Substitutions in an antibody Fv against the BAZ1A bromodomain

A tryptophan in a loop is the most distinctive residue of this site on the bromodomain of BAZ1A (UniProt Q9NRL2), offering a broad aromatic face among mostly polar and charged neighbours.

Target sequence: GGVHELSAFEQLVVELVRHDDSWPFLKLVSKIQVPDYYDIIKKPIALNIIREKVNKCEYKLASEFIDDIELMFSNCFEYNPRNTSEAKAGTRLQAFFHIQAQKL

Starting Fv: VH: QVQLQESGPGLVKPSQTLSLTCTVSGYSISSGYYWHWIRQHPGKGLEWIGSIHRSGDTDYNPSLKSLVTISADTSKNQFSLKLSSVTAADTAVYYCARTDYYWGSHRYGMDVWGQGTTVTVSS VL: DIQMTQSPSSVSASVGDRVTITCKASQSISSYVAWYQQKPGKAPEPLIYDASSLESGVPSRFSGSGSGTDFTLTISSLQPEDFATYYCQQFYSSPYTFGQGTKLEIK

Backbone model:
């Protein structure tokens, strides 16, 4: 994408990071704290990694950016049951993301 | 200084509805992350009753069935507990508590508690 | 529901002693554990969040450790104001259950 598209990706990532339900998604899940996570989740991704990819212009299409964000949520819901604190945060942040993504 | 204070009747008859209010001062409830009700039975430990998220979403202990309602009134800076059809088993000290958001933290602890209010369910 | 089992149920100790209280979860809960201190007639007060992080204003003699299923609260040199009941609580999934408590008494 062009300069406007990269700026929009950065703005959206900043809004996600600032959201109070971003805490499960800021960095990759700790293997020490959650030993079986990487046995289950094969394509780990987090907001810090997505932000770095935006900064390095690694997204060529908006769909690639959106796919990484949706992968992040899909990983959360695959690993975490509905009644977990992480899944509840993910549900709210994903809803926020869908609203913000309409502006892309 | 954030302060939480429980209020409501100390004596409730069986089958009635227990209604408690938590008044928050020094902090807006709309800024908090979760607001909780917890109780402590005589000579026993602590039991989480339920919580309300800042969005209005509620989460209740399944052991209390559909008898629990938690609601918030941001204009009064209060949140409330209603527990219907009470029995002697609902006699306890009732606490309200806050979970606040802390930057980059997995902090879900209850960082501020009210003083507690004793509720007795008796004929 | 996740059961949180504390041990011991009570401990008798002297000022200056090192005290260790354990909390075992019925399943893996990452580090989503908090510890509270409760004195008679008072509300619980927060000590530790996220298994090992001290709450603001909590003396450095308190420490927490553990992840997964086994968690520990340690008081390195017991002071007179530390005689209380201690509870763990999990925040991994609702209902957010507490341990049954550990009463720390003067020997």
């Amino acid at each position: 994408g062009g300069v406007h598209e990269l700026s929009a990706f950065e703005q959206l990532v900043v809004e996600l990071v600032r959201h109070d339900d971003s805490w499960p998604f800021l960095k990759l899940v700790s293997k020490i704290q959650v030993p079986d996570y990487y046995d289950i989740i094969k394509k780990p991704i987090a907001l810090n990694i997505i932000r770095e990819k935006v900064n390095k212009c690694e997204y060529k299409l908006a769909s690639e950016f959106i796919d990484d964000i949706e992968l992040m949520f899909s990983n959360c819901f695959e690993y975490n049951p509905r009644n977990t604190s992480e899944a509840k945060a993910g549900t709210r942040l994903q809803a926020f993301f869908h609203i913000q993504a309409q502006k892309l | 200084q954030v302060q939480l204070q429980e209020s409501g009747p100390g004596l409730v008859k069986p089958s009635q509805t227990l209604s408690l209010t938590c008044t928050v001062s020094g902090y807006s409830i709309s800024s908090g992350y979760y607001w909780h009700w917890i109780r402590q039975h005589p000579g026993k430990g602590l039991e989480w009753i339920g919580s309300i998220h800042r969005s209005g979403d509620t989460d209740y202990n399944p052991s209390l069935k559909s008898l629990v309602t938690i609601s918030a009134d941001t204009s009064k800076n209060q949140f409330s507990l209603k527990l219907s059809s009470v029995t002697a088993a609902d006699t306890a000290v009732y606490y309200c508590a806050r979970t606040d958001y802390y930057w980059g933290s997995h902090r879900y602890g209850m960082d501020v508690w009210g003083q507690g209010t004793t509720v007795t369910v008796s004929s | 529901d996740i059961q949180m089992t504390q041990s011991p149920s009570s401990v008798s100790a002297s000022v200056g002693d090192r005290v260790t209280i354990t909390c075992k979860a019925s399943q893996s809960i990452s580090s989503y554990v908090a510890w509270y201190q409760q004195k008679p007639g008072k509300a619980p007060e927060p000590l530790i969040y996220d298994a090992s992080s001290l709450e603001s204003g909590v003396p450095s003699r308190f420490s927490g450790s553990g992840s997964g299923t086994d968690f520990t609260l340690t008081i390195s040199s017991l002071q007179p104001e530390d005689f209380a009941t201690y509870y763990c609580q999990q925040f991994y999934s609702s209902p957010y259950t507490f341990g049954q408590g550990t009463k720390l008494e003067i020997k």

All structures and rankings here are computed, and none has been checked by experiment. Numbering is sequential along each chain rather than by an antibody scheme. Binder residues are marked heavy or light, and unmarked residues are the target's.

At the start, heavy H106 and heavy Y108 lie against that tryptophan, W23. Heavy R54 pairs with D20, heavy D59 pairs with K88, and heavy Y34 and heavy H53 hydrogen-bond to R92. CDR-L3 runs along N83 to S85, largely through backbone hydrogen bonds. Each variant is compared with the parent sequence, the best design so far.

The first variant is heavy G109A + light S94T. The glycine has no stable contact, while the serine hydrogen-bonds to N83 and K88. The ranking is essentially unchanged, and the parent sequence stays. Threonine keeps the serine's bonds, as its similar hydroxyl suggests it could, though light Y96 loses a hydrogen bond to K88.

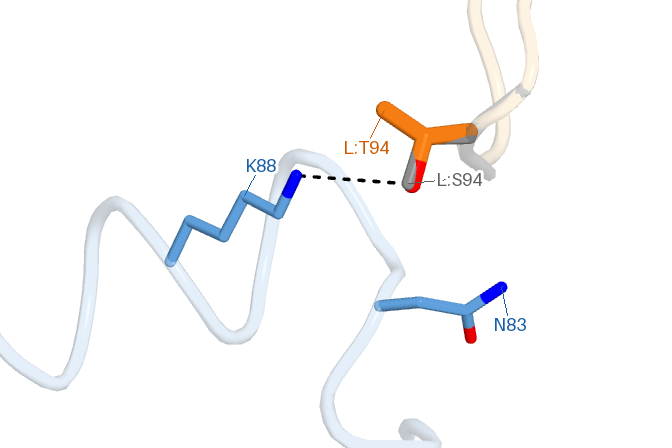
Light S94T beside N83 and K88, with the old side chain gray, the new one orange and target residues blue. Dashes in these pictures mark polar contacts in a single prediction; the description keeps to bonds found in a majority of the models.

Heavy Y34W + light S93T replaces a tyrosine bonded to R92 and a serine resting against N83 and T84. It ranks far worse and is dropped. The Fv can no longer be placed reliably, so there are no new contacts to trust. Losing the tyrosine hydroxyl or crowding either position could be responsible.

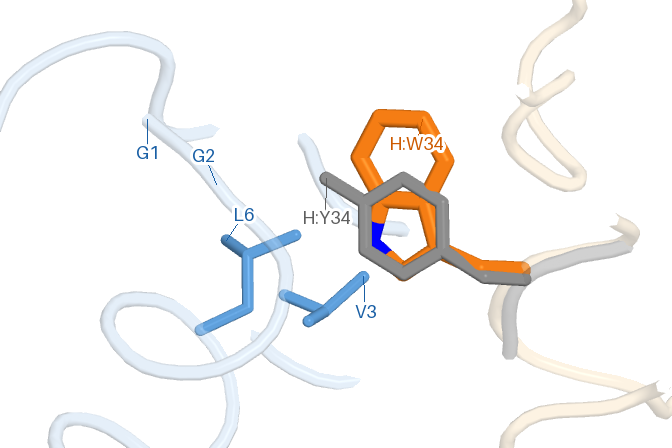
Heavy Y34W with G1, G2, V3 and L6, the old binder superimposed on the new pose.

In heavy Y101R + heavy R107S + light S94T, the tyrosine being replaced touches D20, the arginine has no regular partner, and the serine bonds to N83 and K88. This variant probably ranks worse and is not kept. Heavy R101 forms a salt bridge with D20, but heavy H106 leaves W23 and light Y96 again loses K88. Another charge pair may add little where heavy R54 already serves D20.

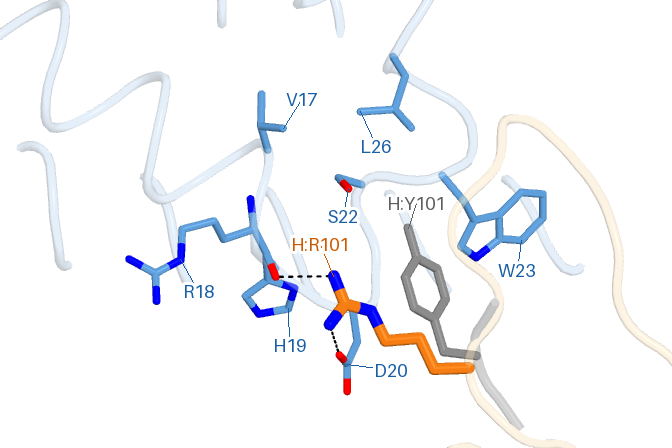
Heavy Y101R with the target stretch V17 to D20, S22, W23 and L26.

Heavy Y102D + light S94T changes a CDR-H3 tyrosine with no lasting contact, along with the same serine at N83 and K88. The pair ranks better and becomes the parent sequence. The aspartate finds no partner either. Light T94 holds N83, while K88 loses its hydrogen bonds to light positions 94 and 96 and gains packing from heavy D59. Since the threonine appears earlier without benefit, the aspartate is the likelier contributor, but the contacts do not explain the gain.

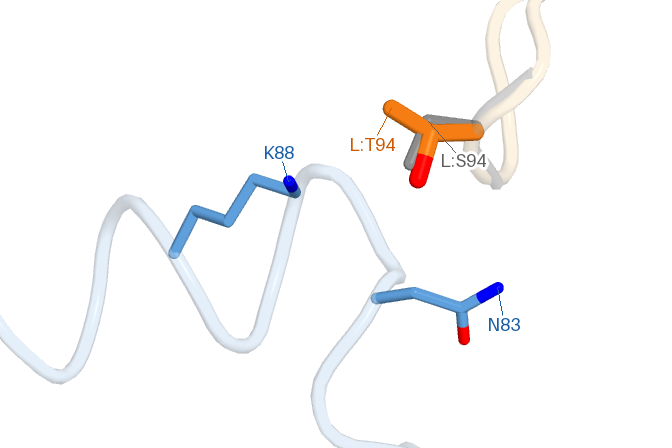
Light S94T with N83 and K88.

Next, heavy H53Y + heavy D102Y replaces the histidine that touches and hydrogen-bonds to R92, and reverts the noncontacting aspartate. The result ranks far worse and is discarded. No dependable pose emerges. A larger ring may disturb the arrangement around R92, although the reversion could share the blame.

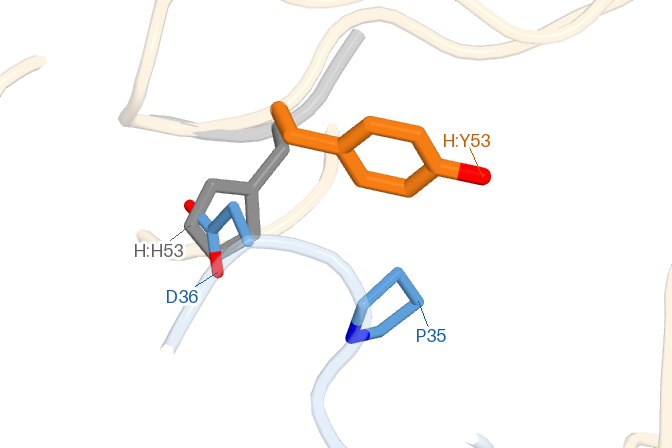
Heavy H53Y with P35 and D36, the old binder superimposed on the new pose.

Heavy D102Y + light T94Y couples that reversion to a change in the threonine whose backbone holds N83. This too ranks far worse, leaving the parent sequence in place. The placement is again too uncertain to interpret. Tyrosine is plausibly too bulky where the two backbones meet, but its effect is not isolated.

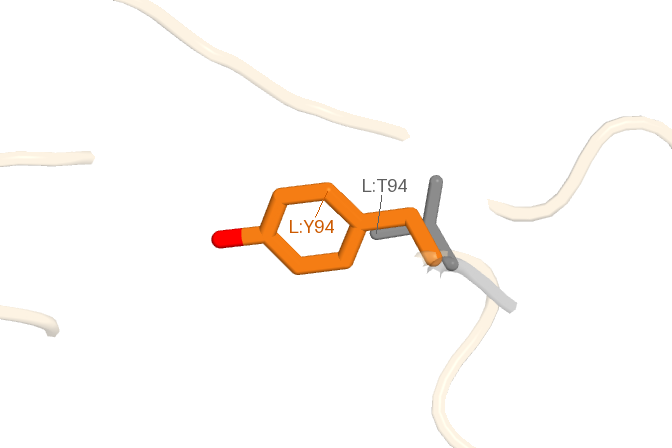
Light T94Y, the old binder superimposed on the new pose, with no target residue near enough to draw.

Heavy D102Y + light S30R + light F91W combines the reversion with changes to a serine that grazes Q33 and V34 and a phenylalanine whose backbone bonds to S85. It ranks slightly better, and all three substitutions carry forward. Light R30 lies along V34 and E86, hydrogen-bonds to N80 and forms a salt bridge with E86. Light W91 keeps the backbone bond, and heavy W103 gains contact with L26. Arginine's reach and charge offer a plausible explanation, though its share is unknown. Tyrosine is evidently tolerable at heavy 102, which casts suspicion on its companions in the previous two variants.

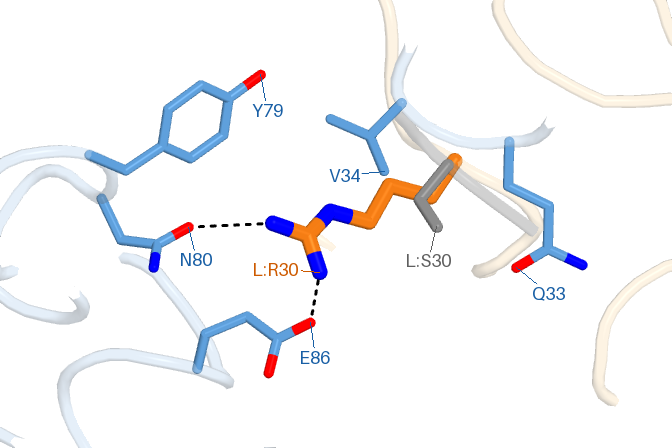
Light S30R among Q33, V34, Y79, N80 and E86.

Heavy G109A, now alone, adds a methyl group at a position without a stable contact. The ranking holds level, and glycine stays. Alanine does not engage the target, and heavy F108's predecessor in the loop, heavy Y108, slips off W23 at no evident cost.

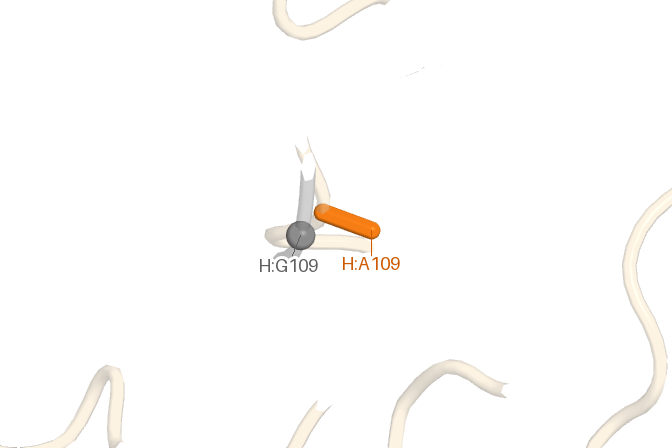
Heavy G109A, with no target residue near enough to draw.

Heavy H53Y + light T94L revisits the histidine at R92 and the threonine at N83. The variant ranks worse and is set aside. Leucine preserves the backbone bonds and touches K88, while tyrosine still lies against R92 but hydrogen-bonds to D21 instead. W23 gains contacts, yet heavy W103 releases V17 and heavy D59 loses its packing with K88. Both variants with heavy Y53 rank worse, suggesting that the compact histidine suits R92 better, though neither tests it alone.

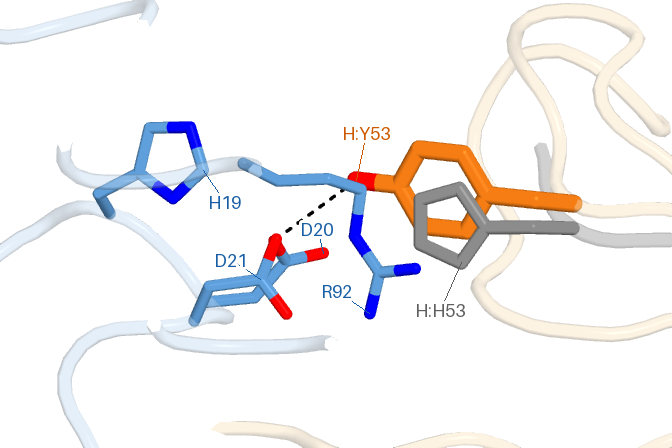
Heavy H53Y with H19, D20, D21 and R92.

Light S28Y + light S31T + light W91F alters two serines without regular contacts and the tryptophan whose backbone bonds to S85. It ranks about the same, so none is retained. Light Y28 reaches P35 and the backbone of Q33, light T31 stays free, and light F91 keeps the S85 bond. Heavy Y108 loses S85 and light Y32 loses W23, which may offset the added contacts.

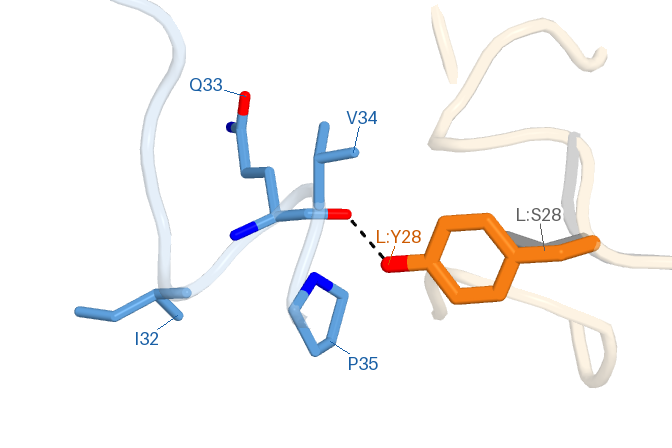
Light S28Y beside I32, Q33, V34 and P35.

Heavy Y102E + heavy H106F + heavy Y108F + light S93A changes the noncontacting tyrosine, the histidine on W23, the tyrosine on W23 and S85, and the serine against N83 and T84. Together they rank better and form the new parent sequence. Both phenylalanines meet W23, with heavy F106 taking over S85. Alanine keeps the serine's packing, light T94 touches K88, and light Y32 leaves W23. Less polar rings may suit the indole face. However, heavy E102, though it has no stable contact, echoes the earlier gain with aspartate, so credit cannot be assigned.

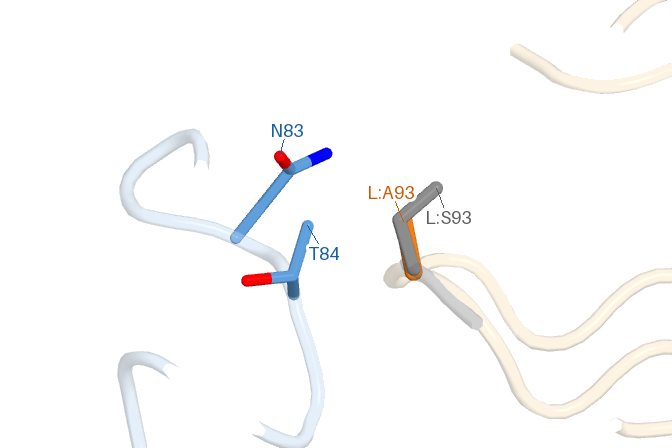
Light S93A against N83 and T84.

Heavy Y101F removes the hydroxyl from the ring lying on D20. There is no real change in rank, and tyrosine remains. Phenylalanine makes the same contact, so the hydroxyl appears dispensable. Elsewhere, heavy D57 meets R92 and heavy Y33 loses its packing with D20.

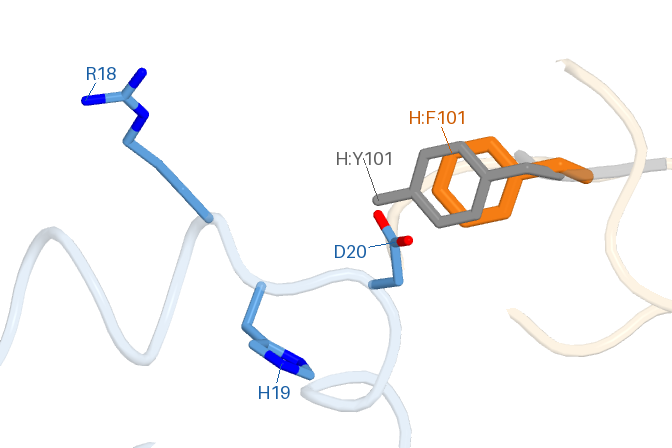
Heavy Y101F with R18, H19 and D20.

Heavy F106H + light S31T + light A93G affects the ring on W23 and S85, a free serine, and the alanine on N83 and T84. The variant roughly ties with the parent sequence and is not adopted. Histidine keeps W23 while S85 passes to heavy F108, threonine stays free, and glycine only brushes N83 to S85. This suggests that neither heavy F106 nor the methyl of light A93 is essential to the earlier gain.

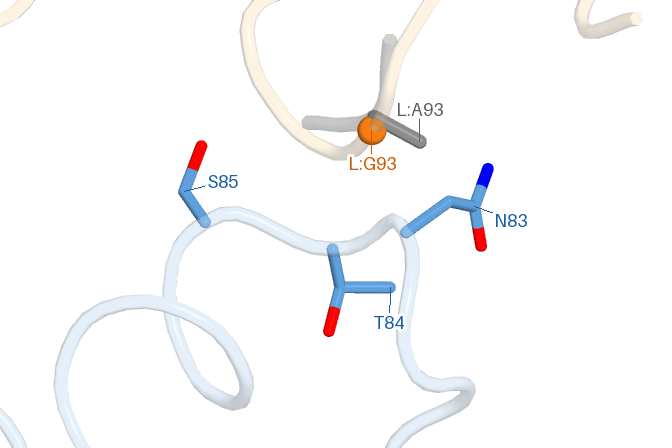
Light A93G with N83, T84 and S85.

Light S31N + light E55Q changes two residues lacking persistent target contacts. The ranking is again about level, and the parent sequence stands. Asparagine just skims Q33 and glutamine has no partner, so both probably sit too peripherally to matter much.

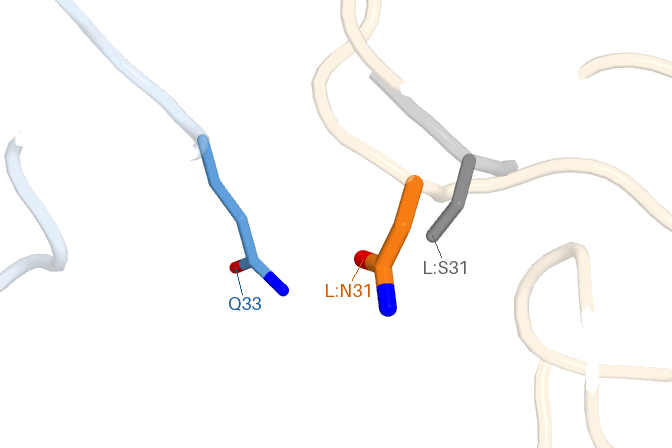
Light S31N near Q33.

The best design overall is therefore heavy Y102E + heavy H106F + heavy Y108F + light S30R + light F91W + light S93A + light S94T. It ranks far better than the start, with moderate confidence in its predicted interface.

Final Fv: VH: QVQLQESGPGLVKPSQTLSLTCTVSGYSISSGYYWHWIRQHPGKGLEWIGSIHRSGDTDYNPSLKSLVTISADTSKNQFSLKLSSVTAADTAVYYCARTDYEWGSFRFGMDVWGQGTTVTVSS VL: DIQMTQSPSSVSASVGDRVTITCKASQSIRSYVAWYQQKPGKAPEPLIYDASSLESGVPSRFSGSGSGTDFTLTISSLQPEDFATYYCQQWYATPYTFGQGTKLEIK

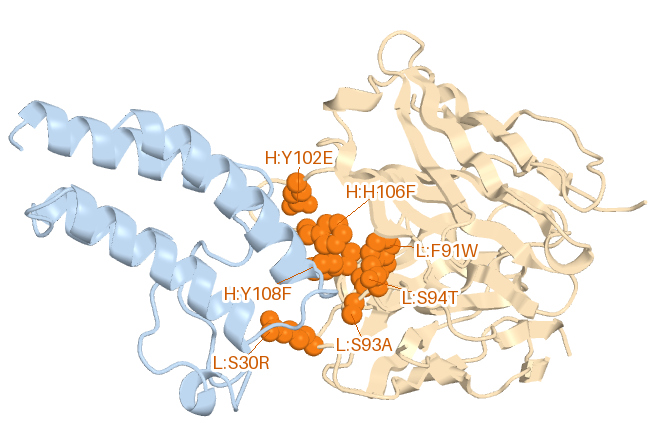
The final complex, target pale blue and binder pale orange, with side chains that differ from the start as orange spheres.

The predictions favor aromatic rings against W23 at heavy 106 and 108, with heavy W103 covering V17, R18 and L26. Around them they favor complementary charges: heavy R54 for D20, heavy D59 for K88, and a long basic side chain at light 30 for E86 and N80. Heavy Y34 and heavy H53 are best kept as hydrogen-bond partners of R92, and heavy 101 takes either tyrosine or phenylalanine. CDR-L3 holds N83 to S85 mainly by its backbone and fares well with small residues at light 93 and 94. An acid at heavy 102 accompanies both of the clearer gains, for no reason visible in the contacts.

The changes to avoid, all judged from combined substitutions, are larger rings beside R92, added bulk at light 93, large side chains at light 94, and probably arginine at heavy 101. New peripheral contacts from light 28 or 31 bring no evident predicted benefit.